The target is a HIT family protein from Mollicutes.

Target sequence: MDCIFCKIINNEIPSYKVYENDSVYSFLDIQPASEGHCVVIPKKHFKNFSECDDKYLQEIAIAKKQIVKILKDKLDPKGFNYLSNQEAIAGQSVFHYHEHIIPKYKENEGFNLSANRVEMKDVQSVYESLK

Starting minibinder sequence: GLADLTRPEKVVRAQQYIANVDEEGARDAEEEPEAVRDILSLLPRPYLEYMRKKLDKYLEENPDSEGARRQREIVRELLAQ

A model of the two together, with the target as the first chain:
């Protein structure tokens, strides 16, 4: 398997480990958006969120709470963003499902969100399309 | 080319270089050495040390690889900074 994250799990590539249990591995991002920015991954390879088995999704969610406790205790961030990109068009570059935990210390520092709004159908029309 | 990659794409490429010392990375270093240098400069020092060790081993098995030798030169230069 040529997956970089699988190699990190197997200690074939170095990482700055933050948390680990039987199902989940987490390590610091090597190009962090903010101090303590980390990545949380299942120890089994799934391409993205949609393909990840429910068991591992549950374990990831639980592990994120533990990782947040560590980050709060050691770094005292004021908030967090959680992000998972699915598919290249949404910014996914490593095709092993991963969740970002990005600490926030001050407004307009670190990771900032913005939307580039474009013309779109009205909300009611979209709602009807989902039925 | 490699010079056109976005910063996130460069980070992924840097991780791929660490994960796999192979002919593709060697060719990148031969054809676009400055772009490869920019990409590898994104790595923290422990990752560059790890890559140097992998390149040393690869060159023992592939002594005629000019590209791998060039990759190692780039890594050594970055470590010397």
């Amino acid at each position: 398997m040529d997956c970089i994250f699988c190699k990190i799990i197997n200690n074939e590539i170095p990482s700055y480990k933050v948390y680990e249990n039987d199902s989940v591995y987490s390590f610091l991002d090597i190009q962090p958006a903010s101090e303590g920015h980390c990545v949380v991954i299942p120890k089994k390879h799934f391409k993205n969120f949609s393909e990840c088995d429910d068991k591992y999704l549950q374990e990831i969610a639980i592990a994120k709470k533990q990782i947040v406790k560590i980050l709060k205790d050691k770094l005292d961030p004021k908030g967090f963003n959680y992000l998972s990109n699915q598919e290249a068009i949404a910014g996914q570059s490593v095709f092993h499902y991963h969740e970002h935990i990005i600490p926030k210390y001050k407004e307009n520092e670190g990771f900032n969100l913005s939307a580039n709004r474009v013309e779109m159908k009205d909300v009611q029309s979209v709602y009807e399309s989902l039925k | 080319g490699l010079a056109d990659l976005t910063r996130p794409e460069k980070v992924v490429r840097a991780q791929q270089y660490i994960a796999n010392v192979d002919e593709e990375g060697a060719r990148d270093a031969e054809e676009e050495p400055e772009a490869v240098r920019d990409i590898l400069s994104l790595l923290p020092r422990p990752y560059l040390e790890y890559m140097r060790k992998k390149l040393d081993k690869y060159l023992e098995e592939n002594p005629d690889s000019e590209g791998a030798r060039r990759q190692r030169e780039i890594v050594r230069e970055l470590l010397a900074q």

All structures and binding effects described here come from computation rather than measurement.

Step 1 combines V11T in the binder's first helix with L42F in its third, and predicted binding is essentially unchanged. Neither the starting design nor this variant settles into a reliable position on the target, so no contacts can be assigned. The starting design remains the baseline.

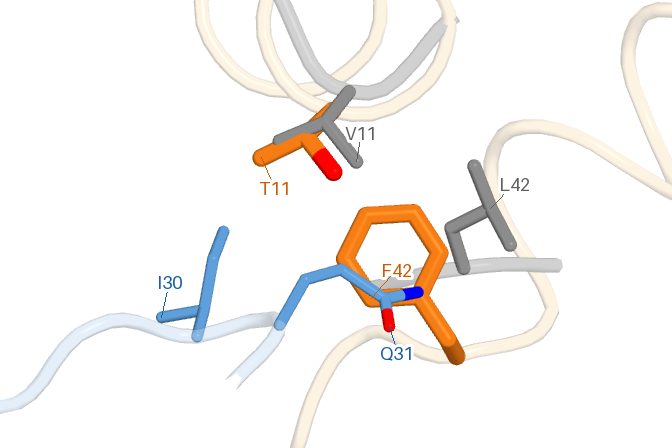
L42F and V11T with target Ile30 and Gln31, showing old side chains in gray, new ones in orange and target residues in blue. The close-ups each come from a single predicted structure, whose polar contacts are dashed; the discussion ignores those that don't recur across predictions.

In step 2, Y47E in the binder's fourth helix is predicted to diminish binding. It exchanges an aromatic ring for a negative charge, but without a dependable bound structure the loss cannot be traced to a contact. The mutation is dropped.

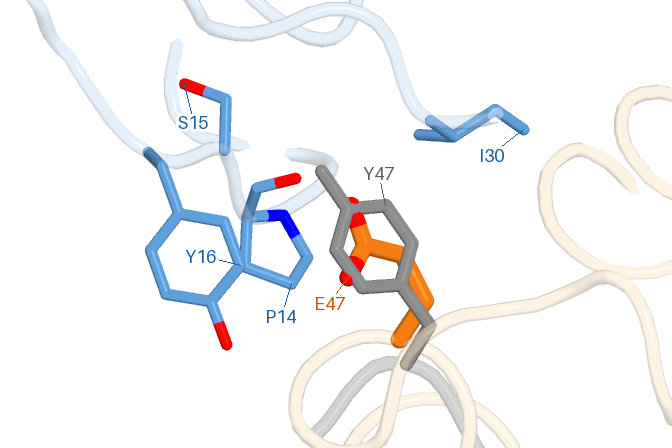
Y47E with target Pro14, Ser15, Tyr16 and Ile30.

Step 3 introduces N20E in a binder loop together with Y47A and Y50D, and predicted affinity decreases. The fourth helix gives up aromatic surface and the binder gains negative charge. Either might matter, but the binding mode is still unresolved, and the set is discarded.

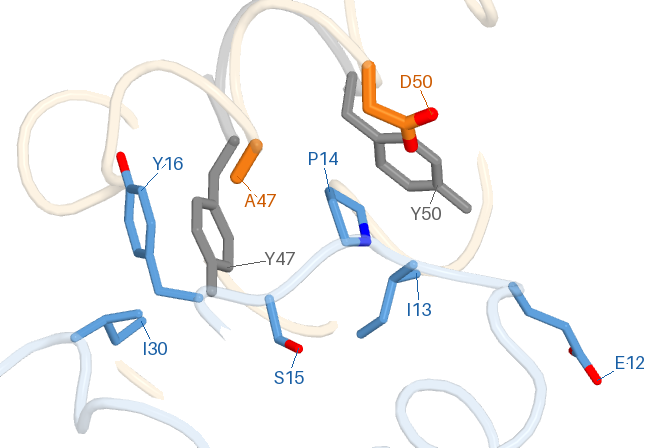
Y47A and Y50D with target Glu12 through Tyr16 and Ile30.

With Q15R, P46I and Y47E in step 4, predicted binding is weaker. No reliable complex emerges to explain this, although Y47E was already unfavorable alone and may contribute here. The baseline stays.

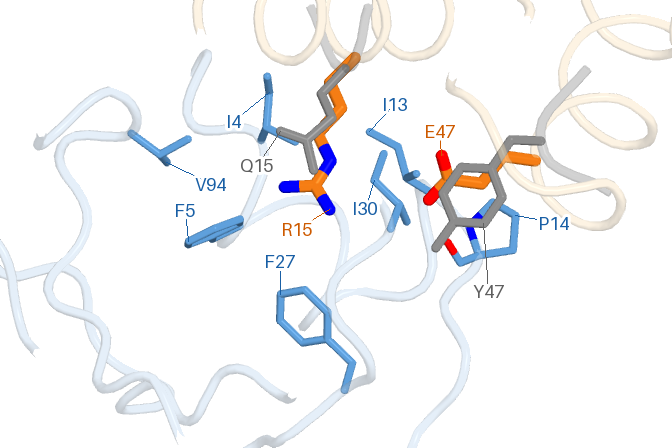
Y47E and Q15R with target residues including Ile4, Ile13, Pro14 and Ile30.

V11A, in step 5, leaves predicted affinity about where it was. Shortening this first-helix side chain does nothing to define the binder's placement, and it is not kept.

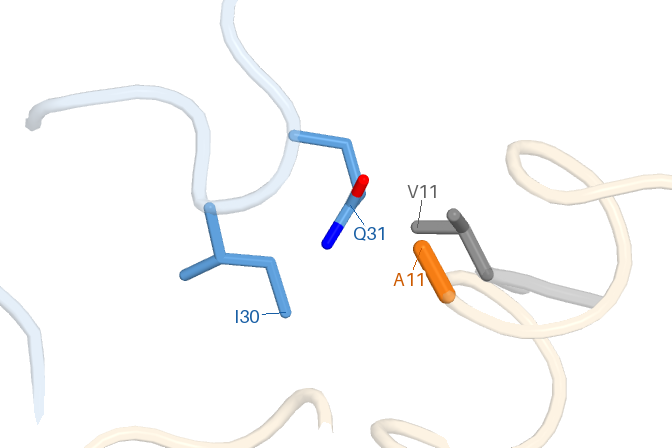
V11A with target Ile30 and Gln31.

Step 6 pairs Q15Y with Y47Q and has no clear effect on predicted binding. The first helix gains a ring while the fourth loses one. Placement remains uncertain, and neither mutation is retained.

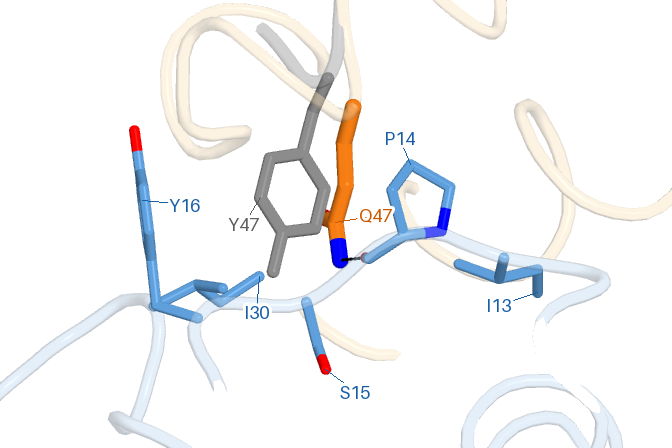
Y47Q with target Ile13 through Tyr16 and Ile30.

In step 7, A19S makes no appreciable difference to predicted affinity. The added hydroxyl near the end of the first helix has no identifiable partner, since the complex is still undefined. The baseline keeps alanine.

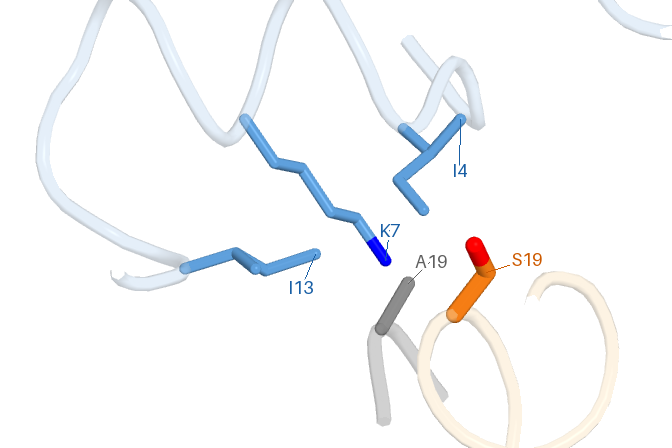
A19S with target Ile4, Lys7 and Ile13.

Step 8 tests Q15L and I18Y, and predicted binding holds level. A greasier side chain and a bulkier one on the first helix do not establish a binding mode, so both are set aside.

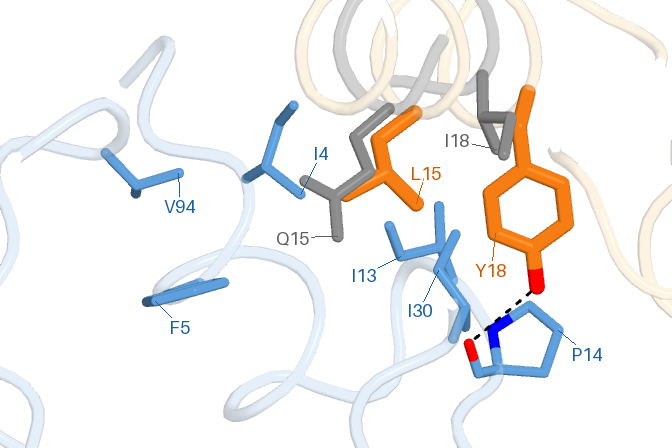
Q15L and I18Y with target residues including Ile4, Ile13, Pro14 and Ile30.

R7Q and A19L follow in step 9, with predicted affinity much the same. Removing a positive charge and adding nonpolar bulk to the first helix leaves the binder's position unsettled. The baseline is still the starting design.

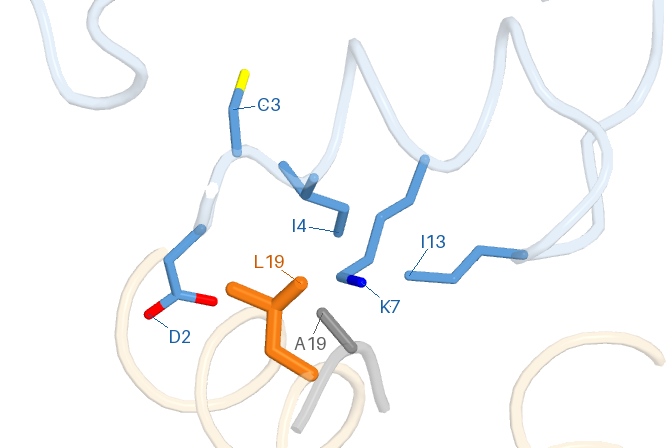
A19L with target Asp2, Cys3, Ile4, Lys7 and Ile13.

Step 10 makes the single mutation P46M, which is predicted to boost binding. A well-defined complex now appears, in which binder Met46, early in the fourth helix, lies against target Pro14, Ser15 and Tyr16. Methionine's long, flexible, nonpolar side chain plausibly spreads along this loop better than the compact proline ring can. The variant becomes the baseline.

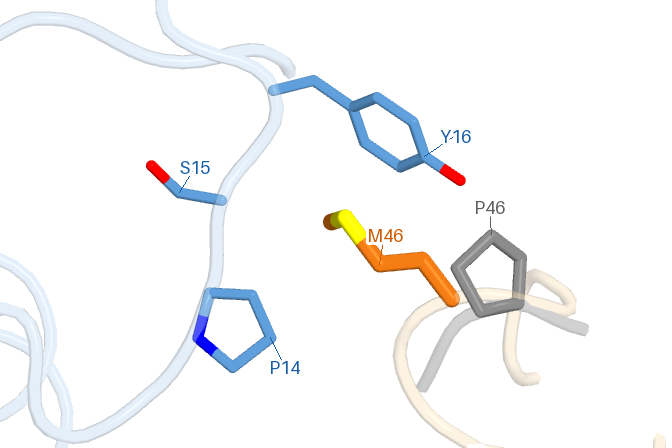
P46M with target Pro14, Ser15 and Tyr16.

In step 11, R7A and P44R make predicted binding much weaker. In the baseline, binder Arg7 hydrogen-bonds to target Gln31, and binder Pro44, in the loop before the fourth helix, rests on target Tyr16 and Ile30. Alanine cannot supply that bond, and arginine brings a charge to a largely nonpolar patch. The defined complex is lost, though either mutation could be responsible, and both are rejected.

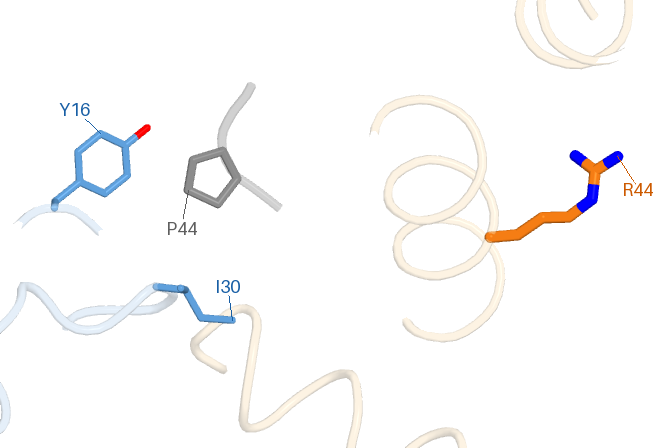
P44R, overlaid on the baseline complex, with target Tyr16 and Ile30.

Step 12 brings together P44L, Y47I and Y50V, and predicted affinity decreases sharply. Baseline Tyr47 touches target Ile13, Pro14, Tyr16 and Ile30 and hydrogen-bonds to the Pro14 backbone. Binder Tyr50 covers target Ile13 and Pro14 and bonds to the Glu12 backbone. The replacements are nonpolar but lack rings and hydrogen-bonding groups, and the variant has no reliable placement. Hydrophobicity alone appears insufficient here, and the set is dropped.

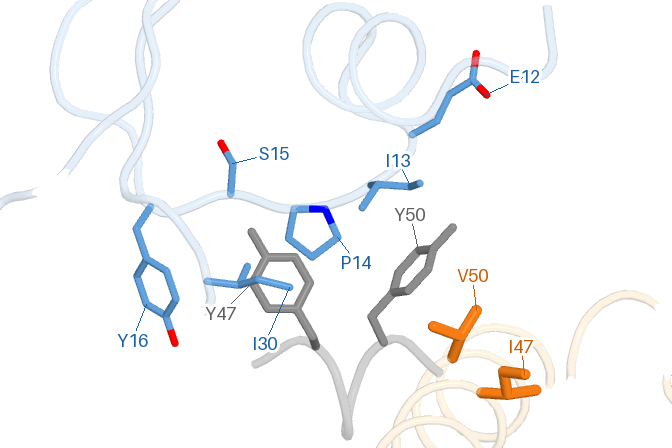
Y47I and Y50V, overlaid on the baseline complex, with target Glu12 through Tyr16 and Ile30.

V11A, Q15D and Y47W, in step 13, are predicted to diminish binding, and the binding mode again becomes uncertain. In the baseline, binder Val11 meets target Ile30 and Gln31, while binder Gln15 lies against target Ile4 and Ile30. Alanine offers less surface, aspartate puts a charge beside isoleucines, and tryptophan may be too large for the Tyr47 site. These possibilities cannot be separated, and none of the mutations is kept.

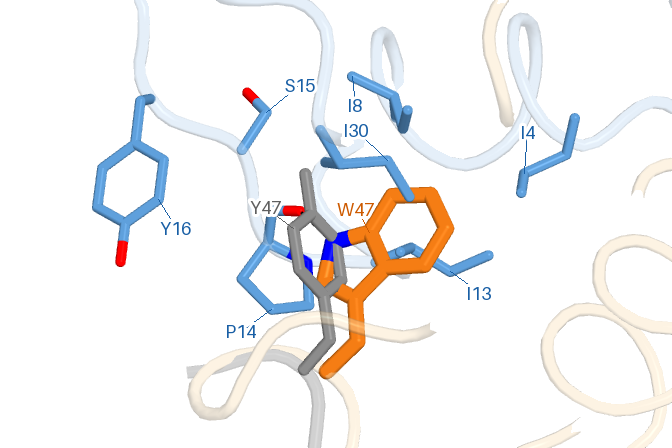
Y47W with target residues including Ile13, Pro14, Tyr16 and Ile30.

Step 14 combines the reversion M46P with Y47Q, and predicted binding is weaker. Binder Pro46 still reaches target Pro14 and Tyr16 but misses Ser15. Binder Gln47 preserves the hydrogen bond to the target's Pro14 backbone while losing Tyr16 and Ile30. The first helix also gives up some contact with target Ile4 and Ile30. A defined complex is thus possible without Met46, but reduced coverage may explain why it fares worse. The baseline stands.

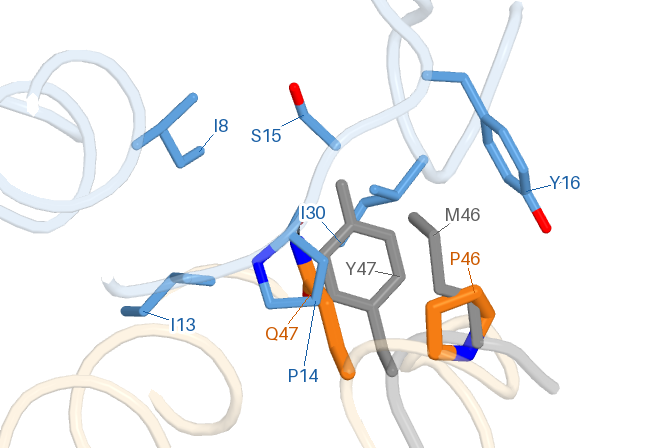
Y47Q and M46P with target residues including Ile13 through Tyr16 and Ile30.

In step 15, I18V and Y50F produce a large increase in predicted affinity. Binder Ile18 contacted target Ile4 and Ile13, whereas Val18 only grazes Glu12 and Pro14. Binder Phe50 gives up tyrosine's bond to the target's Glu12 backbone and sets its ring against Glu12 and Pro14. Elsewhere, binder Val12 gains target Ile4, and binder Ala19 trades Ile4 and a backbone hydrogen bond to target Lys7 for packing against Lys7 and Ile13. The smaller side chains may let the helices seat more favorably, although this step cannot apportion the credit. Both mutations enter the baseline.

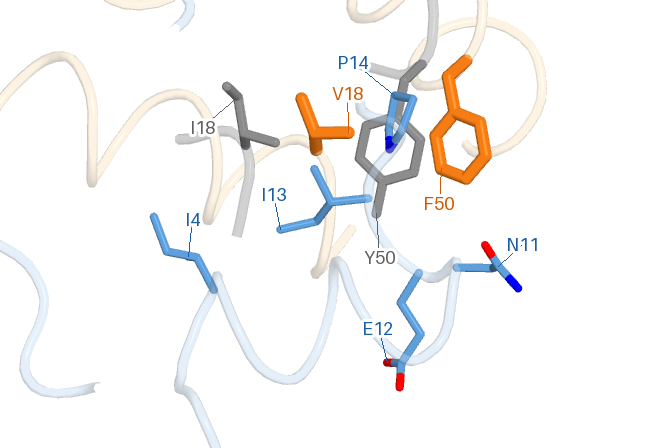
Y50F and I18V with target Ile4 and Asn11 through Pro14.

With A19E and M46V in step 16, predicted binding is far weaker, and no dependable complex remains. Glutamate might pair with target Lys7, but it also puts bulk and charge where binder Ala19 fitted against Ile13. Valine is shorter than methionine and less suited to a helix, and may not span target Pro14 to Tyr16. Either could account for the loss, and both are discarded.

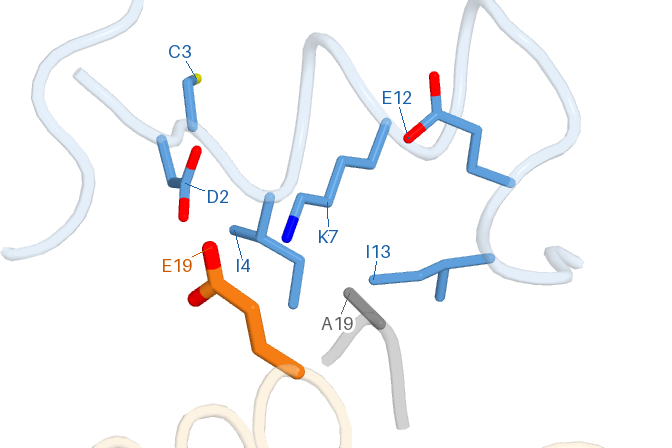
A19E with target residues including Ile4, Lys7, Glu12 and Ile13.

Step 17 applies F50Y alone, and predicted affinity decreases. Binder Tyr50 keeps the ring contacts with target Glu12 and Pro14 and regains the Glu12 backbone hydrogen bond, while binder Asn20 loses its bond to target Asp2. The hydroxyl's bond may not repay the cost of shedding water, or it may constrain the ring. This suggests that Phe50 contributed to the gain in step 15, and it stays in the baseline.

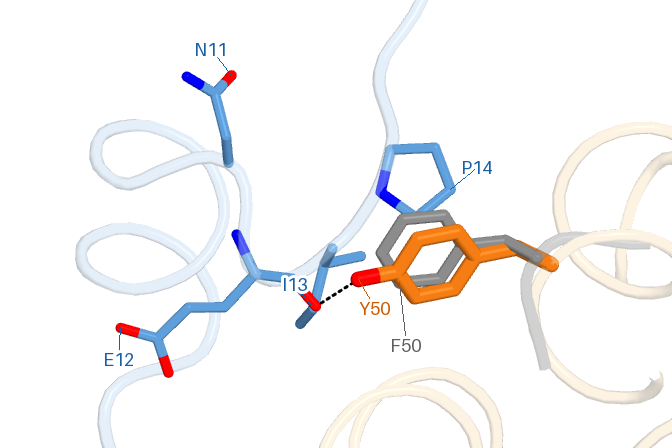
F50Y with target Asn11, Glu12, Ile13 and Pro14.

T6S, Y47H and N62H, in step 18, are predicted to boost binding. Binder positions 6 and 62 lie in loops and make no lasting target contact before or after. His47 retains the contact and backbone hydrogen bond with target Pro14 but no longer reaches Ile13, Tyr16 or Ile30. Binder Gln15 picks up target Ile13, and the bond from binder Asn20 to target Asp2 disappears. Histidine is the likeliest contributor because it sits at the interface, but it is not tested alone, and the contacts do not clearly explain the gain. All three mutations are carried forward.

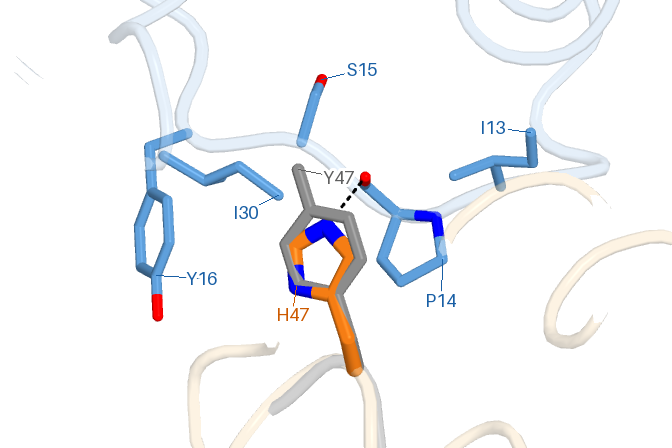
Y47H with target Ile13 through Tyr16 and Ile30.

Step 19 introduces P8Q, Q15I and F50Y, and predicted binding is weaker. Binder Gln8 meets target Ser93 more fully than proline did, and Ile15 touches target Ile4, Ile13 and Ile30 just as glutamine did. Binder Tyr50 again bonds to the target's Glu12 backbone, now without packing against that residue. Binder Val12 loses target Ile4 and binder Ala19 loses target Lys7, although His47 gains target Tyr16. F50Y, already unfavorable alone, may explain part of the decline. The set is not adopted.

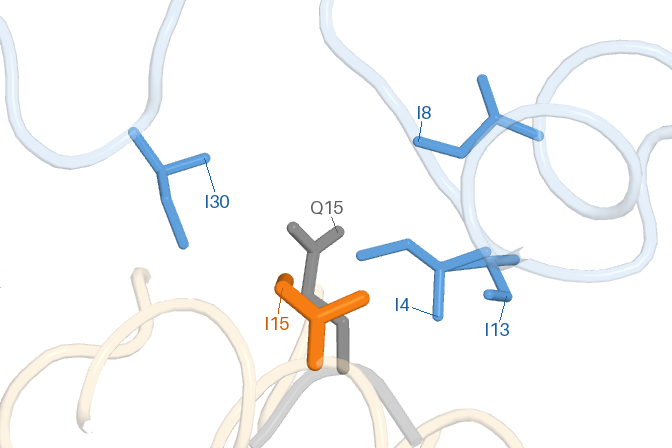
Q15I with target Ile4, Ile8, Ile13 and Ile30.

The best design is the baseline from step 18, carrying T6S, I18V, P46M, Y47H, Y50F and N62H. Its predicted binding is far stronger than that of the starting design, and its modelled interface is well defined.

Final sequence: GLADLSRPEKVVRAQQYVANVDEEGARDAEEEPEAVRDILSLLPRMHLEFMRKKLDKYLEEHPDSEGARRQREIVRELLAQ

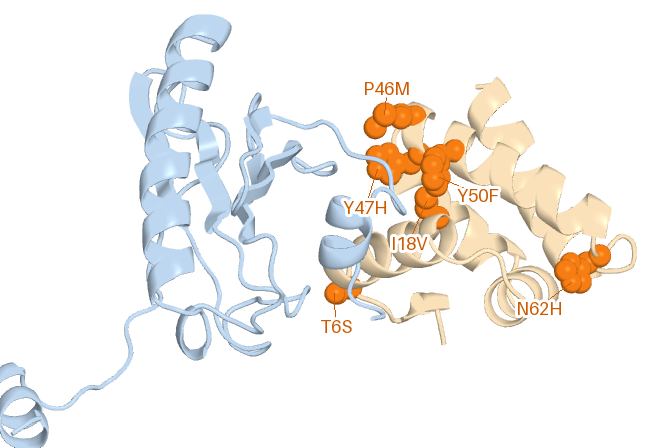
The final complex, with the target in pale blue, the binder in pale orange and side chains that differ from the start as orange spheres.

On this target, the predictions favor a binder that covers the loop from Glu12 to Tyr16 along with nearby Ile4 and Ile30. The best-supported choices lie on the binder's fourth helix: a long, flexible methionine at 46 along target Pro14 to Tyr16, and phenylalanine rather than tyrosine at 50 against target Glu12 and Pro14. Between them, position 47 appears to suit a ring that can hydrogen-bond to the target's Pro14 backbone, with histidine in the best design. Binder Pro44 adds a compact contact with target Tyr16 and Ile30.

The binder's first helix supplies the other side, on less direct evidence. Val11, Val12 and Gln15 cover the target's isoleucines, a small Ala19 fits against target Lys7 and Ile13, and valine at 18 accompanies a large predicted gain. At the edges, binder Arg7 and the Leu42 backbone hydrogen-bond to target Gln31, and binder Asn20 to target Lys7.

The predictions disfavor glutamate at binder position 47 and a hydroxyl on the ring at 50. Combined mutations also caution against new charges at 15, 19 or 44, short branched side chains at 46, 47 or 50, and tryptophan at 47. An added hydrogen bond does not by itself promise stronger predicted binding.